# Side-chain substitutions in a minibinder against RecR

The target was the recombination protein RecR from Leptospiraceae.

Target sequence: MVSSLSGLPGIGRKSATRISFHLLRMDPIVFIQFIDSLKVSKETLQFCKICASITEHEICDICKSTTRDSRFLCVVEQPEDIFFIEKTGAFSGKYHVLNGAISPLDGIGPDQLRIKELESRIEEGKIQEILLATNPTLEGDATATYISSRLRESEINITRIAYGLTVGGTIEYSDQYTLSKAINSRLPFNQ

Starting minibinder: MTVEEMFREVKKRAKKSFNKEIGKFLTEIFVFHMFKYGDDEKRMQFVYELLMEILDEIDEDNQ

Co-folded model of the target and the binder:
Amino acid sequence: MVSSLSGLPGIGRKSATRISFHLLRMDPIVFIQFIDSLKVSKETLQFCKICASITEHEICDICKSTTRDSRFLCVVEQPEDIFFIEKTGAFSGKYHVLNGAISPLDGIGPDQLRIKELESRIEEGKIQEILLATNPTLEGDATATYISSRLRESEINITRIAYGLTVGGTIEYSDQYTLSKAINSRLPFNQ
Amino acid sequence: MTVEEMFREVKKRAKKSFNKEIGKFLTEIFVFHMFKYGDDEKRMQFVYELLMEILDEIDEDNQ
């Protein structure tokens, strides 16, 4: 066990010894469950050929779905964003993963993101709305702006995930960027 | 601890890791478990604790 773990990059003999003791002290049922999880991950973990989400299939269950409304496409930075959005139950369309955001400080430009693949999906499908659900950060906003400018001449409805104050939060504890974005995105209130 | 809280900690620690490739790999393993086993709180807690221990040991070996 120690020798096998020590063969992994970044795992030294001390680390391999500690991990080995942890594995050997496990409940046998929990240990078998862990081994099965690693086996499944090694055998099946891949990226969906359509949206690039993490899945055990060549094409993920969301992209395969015949009950989801394929006219609505939610664009996210990372595969895990799909998990969080899906838990809300608020979206029933399909997803597209960019694998990052535009970041001049990190040297990440548009060509390093799955934007060309997004444009190809749009041309091949009958997309009516694209929800830009990149994070509410400078990088996420820059990415959303870039995509929006690429699609300016299309008939597609382009929407942006809304910014707001946290429910139960207060103005005095909101950061200046969040508060500014919330004010600029204000909606009519006719109640 | 919720699965969402566990993920936030895994991602935070992976970004700070001296070994960025292993940090990214462990993050992808955790996300895979979120999709496949997210309702199994006991399994998710165990995977979380093991991944955090691996990240701790890697960072100690690089100091």

All structures and binding effects here were computed, and none has been tested by experiment.

## 1. Positions 31 and 36

We began with lysine in place of the binder's Val31 and alanine in place of its Lys36, and the variant ranked far worse than the start. In helix 2, Val31 had rested against the target's Ile54 and Glu80, while Lys36 had formed a salt bridge with the target's Glu56. The variant could not be placed reliably. Crowding a charge into the valine's space, or losing the bridge, may have been responsible.

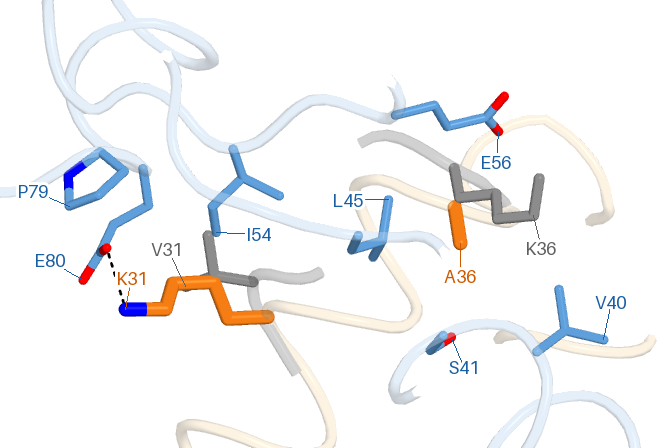
Lysine for Val31 and alanine for Lys36 near the target's Ile54, Glu56 and Glu80, with old side chains gray, new ones orange and target residues blue. In every panel, a dashed line is a polar contact in that particular model; only those that persist from model to model count as bonds in the text.

## 2. Position 42

Glutamate in place of the binder's Lys42 was predicted to be tolerated, ranking level with the start. Neither side chain made lasting contact from this helix 3 position, which probably explains why reversing the charge mattered so little. The starting design remained the incumbent, our best so far.

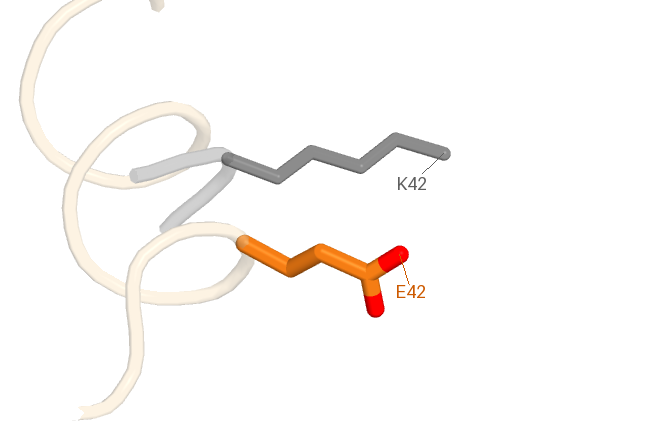
Glutamate for the binder's Lys42, with no target residue close enough to draw.

## 3. Positions 4 and 35

With tyrosine in place of both Glu4 and Phe35, the binder was predicted to bind worse. Glu4, in helix 1, had paired with the target's Lys87, and Phe35, in helix 2, had nestled against the target's Pro79, Ile82 and Phe83. The new binding mode was uncertain. One substitution removed a salt bridge and the other brought a hydroxyl to a greasy patch, so either could have been costly.

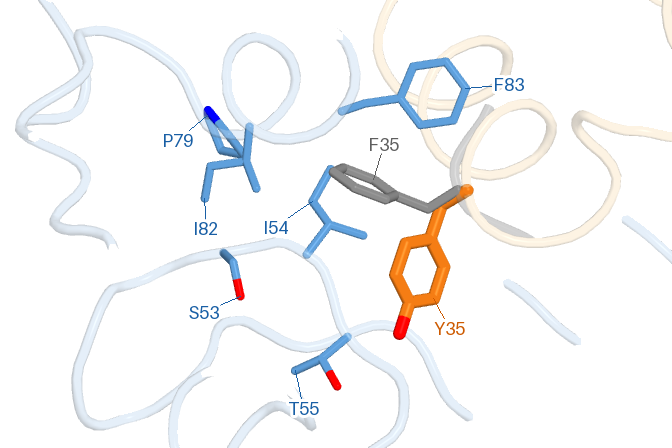
Tyrosine for Phe35, with the target's Pro79, Ile82 and Phe83.

## 4. Position 32

Leucine in place of the binder's Phe32 ranked better and gave us a new incumbent. The ring had spread across the target's Val40, Ser41, Leu45, Ile54 and Glu56, whereas leucine kept only Leu45. Nearby, the binder's Phe25 and Ile29 reached the target's Leu8 and Leu38, respectively, although its Phe35 lost Ile82 and Phe83. Perhaps a smaller hydrophobic side chain let helix 2 settle more comfortably. Touching more of the target was evidently no guarantee of a better rank.

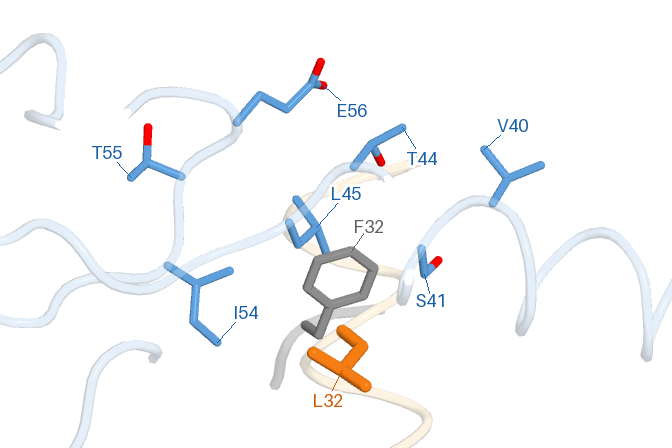
Leucine for Phe32, with the target's Val40, Ser41, Leu45 and Ile54.

## 5. Positions 4 and 31

Aspartate in place of the binder's Glu4, together with tyrosine in place of its Val31, was predicted to weaken binding sharply. Glu4 had lain along the target's Phe83 and Phe84 while bridging to Lys87, and Val31 had touched the target's Glu80. No dependable complex emerged. Aspartate may have been too short for the bridge, or tyrosine too bulky for the valine's space.

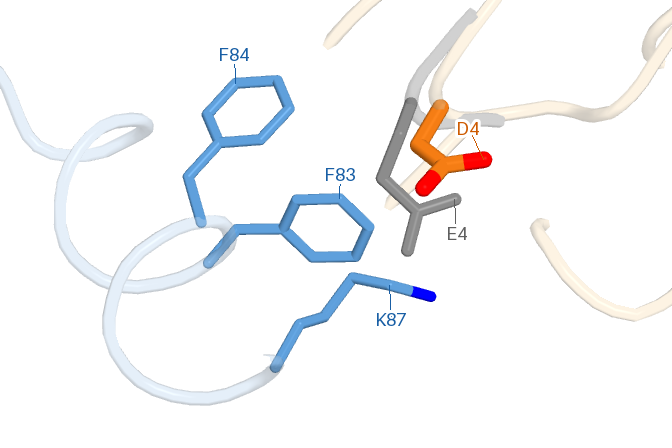
Aspartate for Glu4, with the target's Phe83, Phe84 and Lys87.

## 6. Positions 20 and 37

Next came leucine in place of Lys20 and histidine in place of Tyr37, both in the binder's helix 2, and this variant was far inferior by the score. Position 20 had no consistent partner before or after. Tyr37 had leaned on the target's Ser37, and histidine made a hydrogen bond to it. These contacts did not explain the drop.

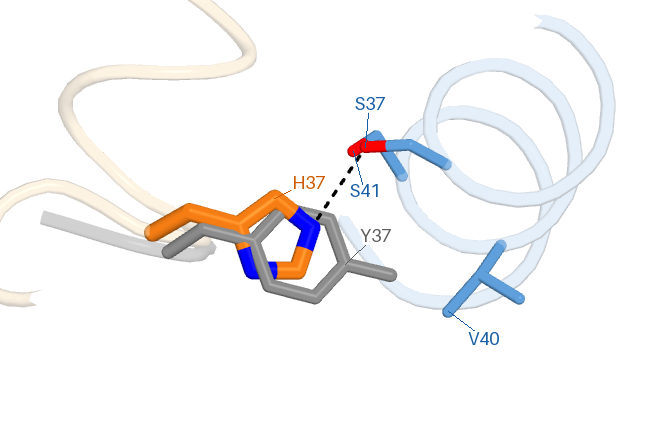
Histidine for Tyr37, with the target's Ser37, Val40 and Ser41.

## 7. Position 35

Methionine in place of the binder's Phe35 was predicted to be severely damaging. In the incumbent, the ring sat against the target's Ile54, Pro79 and Glu80; with methionine, the binder's placement became unreliable. Because this substitution came alone, the loss could be assigned to it. Hydrophobicity was apparently not enough, and the site probably suited the shape of a rigid phenyl ring.

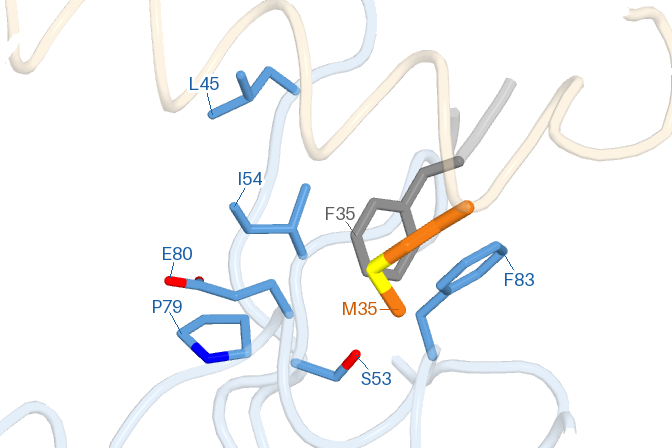
Methionine for Phe35, with the target's Ile54, Pro79, Glu80 and Phe83.

## 8. Positions 33 and 42

With glutamate in place of both His33 and Lys42, the binder was predicted to bind better, and it became the incumbent. His33 had touched the target's Ser37 and Leu38. Glu33 kept Leu38 and added a hydrogen bond to the target's Ser41, whose hydroxyl is a natural donor for a carboxylate. The binder also shifted, its Lys11 forming a salt bridge with the target's Glu80.

The binder's position 42 still had no partner, and that substitution alone had been neutral earlier. This pointed toward Glu33, although it was never tried by itself.

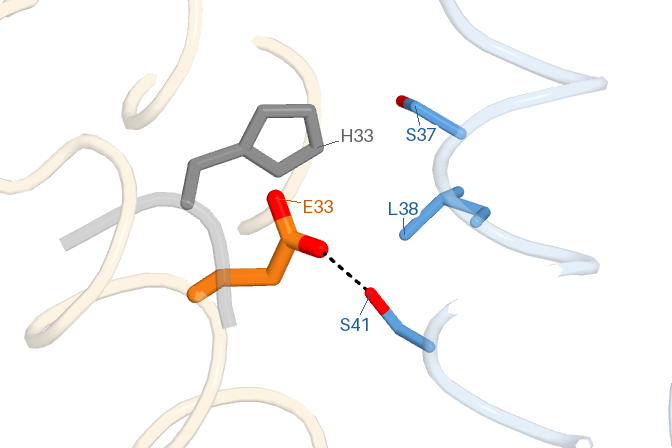
Glutamate for His33, with the target's Ser37, Leu38 and Ser41.

## 9. Positions 35 and 47

Tryptophan in place of the binder's Phe35 and tyrosine in place of its Val47 ranked far below the incumbent. Tryptophan kept the target's Ile82 and Phe83 but traded Pro79 for Glu86. In helix 3, position 47 left the target's Phe34 for Ser37, and the binder's Arg43 lost its hydrogen bond to that serine. Both replacements were larger, and either may have pushed the binder out of a close fit.

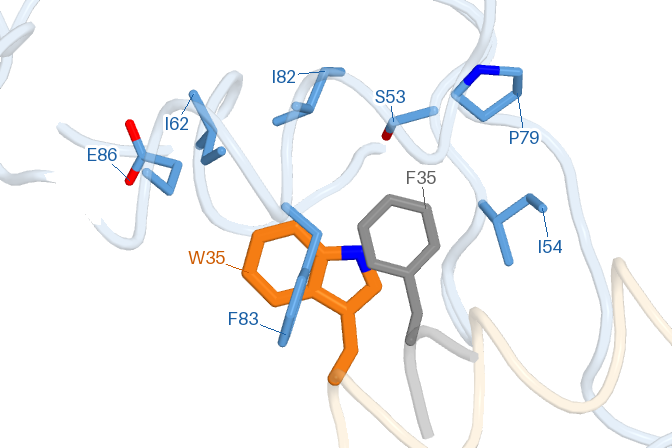
Tryptophan for Phe35, with the target's Pro79, Ile82, Phe83 and Glu86.

## 10. Positions 29 and 37

Leucine in place of the binder's Ile29, combined with histidine in place of its Tyr37, was superior by the score, and both were carried forward. Leucine kept the target's Ser41 and Leu45 but gave up its Lys42. Histidine, like tyrosine before it, only grazed the target's Ser37.

Leucine generally suits a helix better than isoleucine, which might have helped, but the contacts offered no clear reason. Since His37 had also appeared in the poor variant 6, either its partner substitution or the surrounding design evidently mattered.

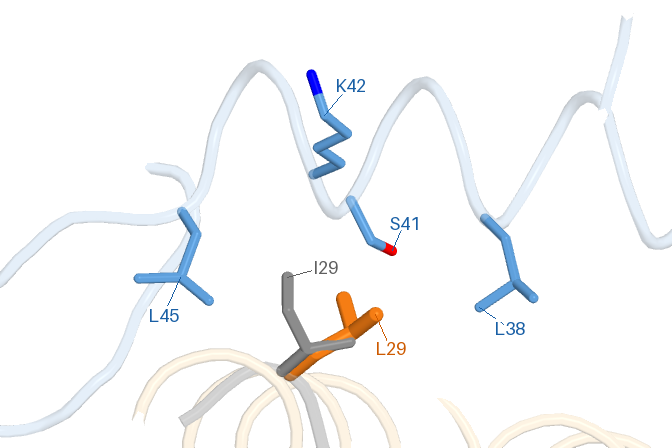
Leucine for Ile29, with the target's Leu38, Ser41, Lys42 and Leu45.

## 11. Positions 46 and 49

In the binder's helix 3, isoleucine in place of Phe46 and aspartate in place of Glu49 were together predicted to weaken binding. Phe46 had met the target's Met26 and Phe34, while isoleucine met Val30 instead. The shorter acid lost the salt bridge to the target's Arg25, and farther along, the binder's Glu57 let go of the target's Ser15. Reduced reach at either position may have loosened the helix's hold.

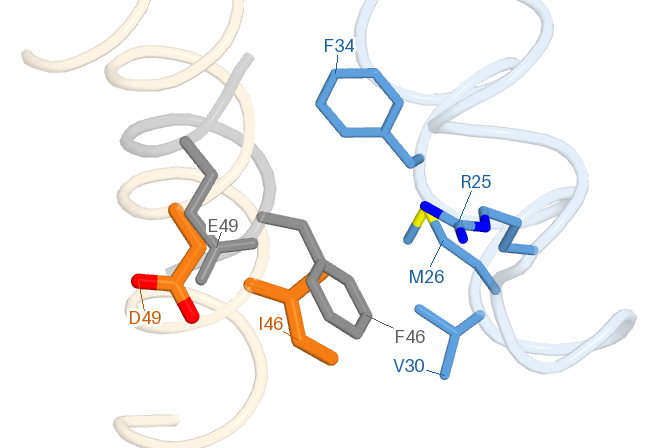
Isoleucine for Phe46 and aspartate for Glu49, with the target's Arg25, Met26, Val30 and Phe34.

## 12. Positions 16 and 58

Glutamate in place of the binder's Lys16 and valine in place of its Ile58 left the ranking essentially unchanged, so the incumbent stayed. Position 16, in helix 1, had no stable contact with either charge, and position 58, in helix 3, merely brushed the target's Gly10 in both forms. The bridge from the binder's Glu49 to the target's Arg25 disappeared at no evident cost, suggesting it was dispensable.

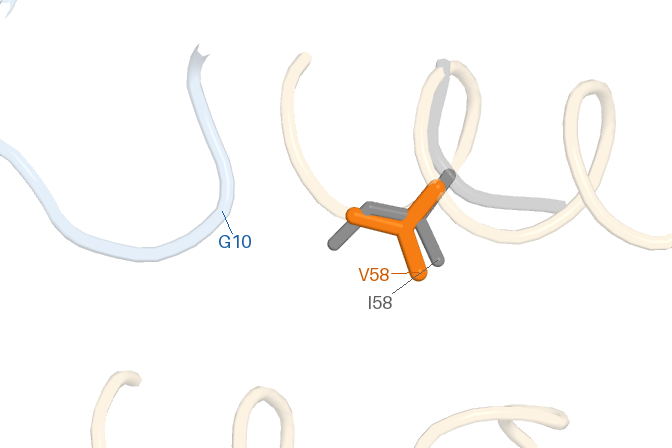
Valine for Ile58, with the target's Gly10.

## 13. Positions 45 and 58

Lysine in place of the binder's Gln45, again with valine in place of Ile58, was predicted to be tolerated, without displacing the incumbent. Neither glutamine nor lysine engaged the target, and valine again skimmed its Gly10. The binder's Phe46 gained the target's Phe31 and Ile35, while its Val47 and Leu50 lost the target's Phe34, and the Arg25 bridge vanished again. The gains and losses may have balanced.

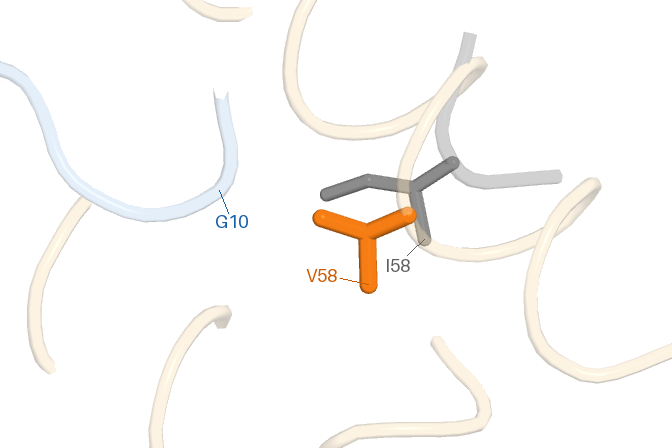
Valine for Ile58, shown beside the target's Gly10.

## 14. Positions 25 and 33

Tyrosine in place of the binder's Phe25 and phenylalanine in place of its Glu33 were predicted to be highly damaging as a pair. Phe25 had contacted the target's Pro9 and Lys42, but tyrosine kept just a glancing touch on the lysine. Phe33 lay against the target's Ser37 and could not replace the hydrogen bond to Ser41. The binder shifted, and its Lys36 and Arg43 also lost their hydrogen bonds to these serines. Disrupting that polar network was a plausible cause, though the tyrosine may have contributed.

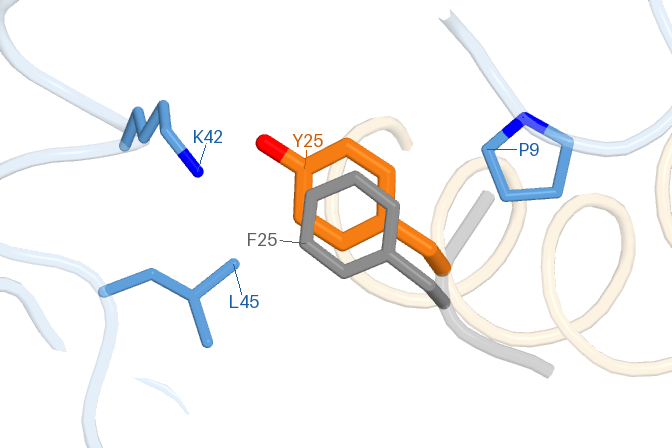
Tyrosine for Phe25, with the target's Pro9, Lys42 and Leu45.

## 15. Position 18

Leucine in place of the binder's Phe18 ranked about the same as the incumbent and was not kept. This loop position had no persistent target contact with either side chain, so the ring seemed to offer the interface little. Once more, the binder's Glu49 parted from the target's Arg25 without apparent penalty.

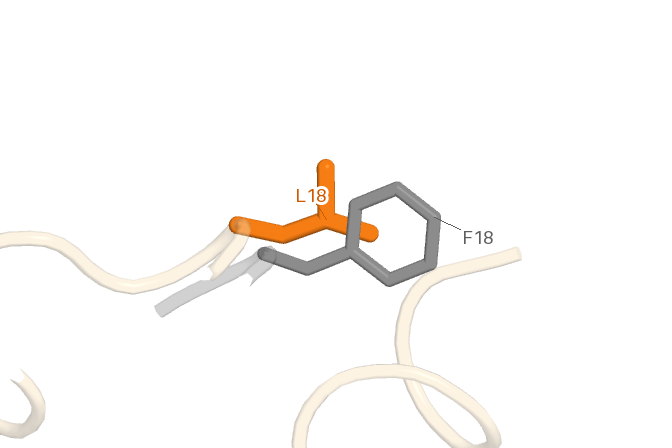
Leucine for Phe18, with no target residue near enough to show.

## 16. Positions 7 and 29

With tyrosine in place of Phe7 and isoleucine in place of Leu29, the binder was predicted to bind far worse. Tyrosine retained the target's Glu80 and Phe84 and added a hydrogen bond to Glu80, but the binder's Lys11 lost its bridge to that glutamate, perhaps through competition. Isoleucine left the target's Ser41 and Leu45 and scarcely reached Leu38. Earlier incumbents had carried Ile29, so I would hesitate to blame it alone.

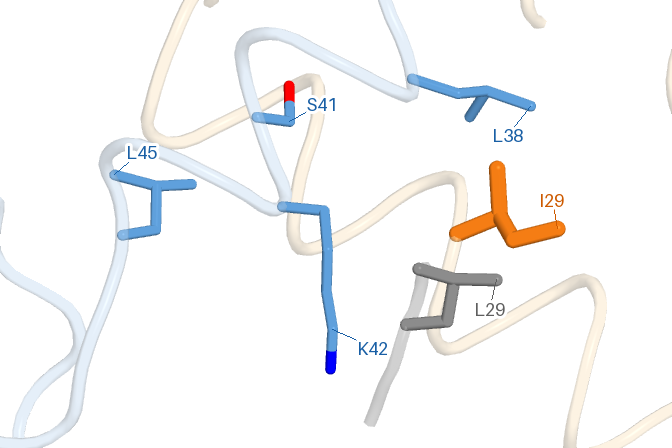
Isoleucine for Leu29, with the target's Leu38, Ser41 and Leu45.

## 17. Positions 29 and 53

Methionine in place of the binder's Leu29 and valine in place of its Glu53 proved inferior by the score. Methionine kept the target's Ser41 but exchanged Leu45 for Leu38, and the binder moved on the surface. In helix 3, Glu53 had touched the target's Ile19 and hydrogen-bonded to its His22; valine kept only a nonpolar contact with the histidine. Either the lost bond or the altered seating of helix 2 could have accounted for the decline.

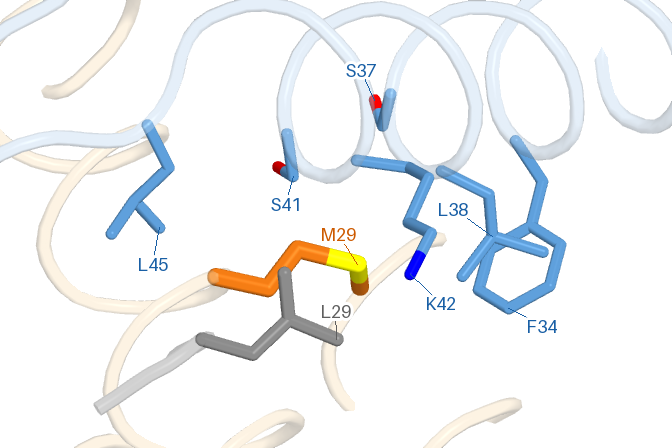
Methionine for Leu29, with the target's Leu38, Ser41 and Leu45.

## 18. Positions 32 and 57

Tyrosine in place of the binder's Leu32 and glutamine in place of its Glu57 ranked far worse. Leu32 had fitted among the target's Ser41, Leu45, Ile54 and Thr55, while Glu57 had hydrogen-bonded to the target's Ser15 and bridged to its Arg18. The variant's position on the target was left in doubt. An aromatic ring may have crowded a site where leucine had outranked phenylalanine, but neutral glutamine also ruled out the salt bridge.

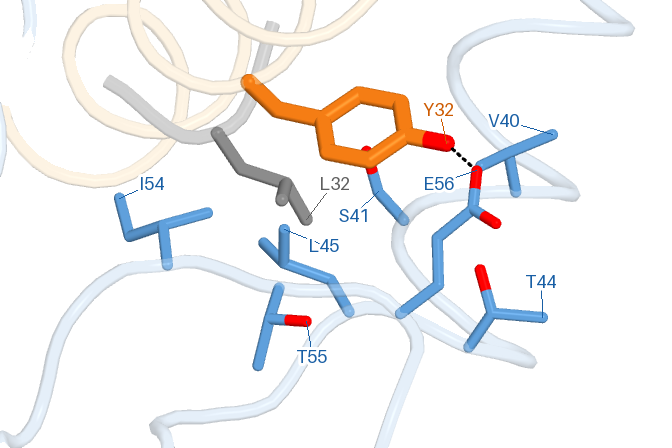
Tyrosine for Leu32, with the target's Ser41, Leu45, Ile54 and Thr55.

## What the predictions favored

The best design overall came from variant 10 and carried Leu29, Leu32, Glu33, His37 and Glu42 as its substitutions. It ranked far better than the start, and its interface was predicted with confidence.

Final minibinder: MTVEEMFREVKKRAKKSFNKEIGKFLTELFVLEMFKHGDDEERMQFVYELLMEILDEIDEDNQ

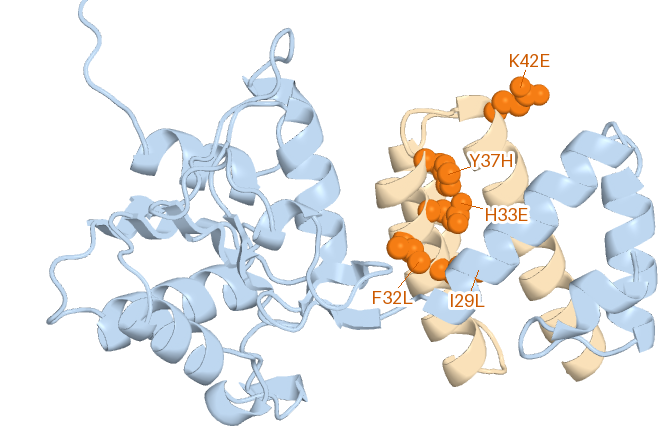
The whole final complex, with the target pale blue, the binder pale orange and side chains that differ from the start as orange spheres.

So what did RecR want from a binder? The clearest preferences, each from a lone substitution, lay in helix 2: phenylalanine at 35, against the target's Pro79, Ile82 and Phe83, and leucine at 32, beside the target's Leu45 and Ile54. With less certainty, the predictions favored a compact valine at 31, leucine at 29, phenylalanine at 25, and glutamate at 33 to accept a hydrogen bond from the target's Ser41.

In the flanking helices, the favored design set Phe7 against the target's Phe84, and Phe46, Val47 and Leu50 against the target's Phe34. Its Glu4, Lys11, Lys36 and Glu57 met opposite charges on the target's Lys87, Glu80, Glu56 and Arg18, respectively, and its Glu53 hydrogen-bonded to the target's His22. Binder positions 16, 18, 42, 45 and 58 accepted the changes tried.

The predictions argued against replacing Phe35 or restoring a ring at 32. They also disfavored variants that enlarged Val31, added hydroxyls to interface phenylalanines, or shortened or neutralized the paired charges, although those warnings all came from substitutions made two at a time.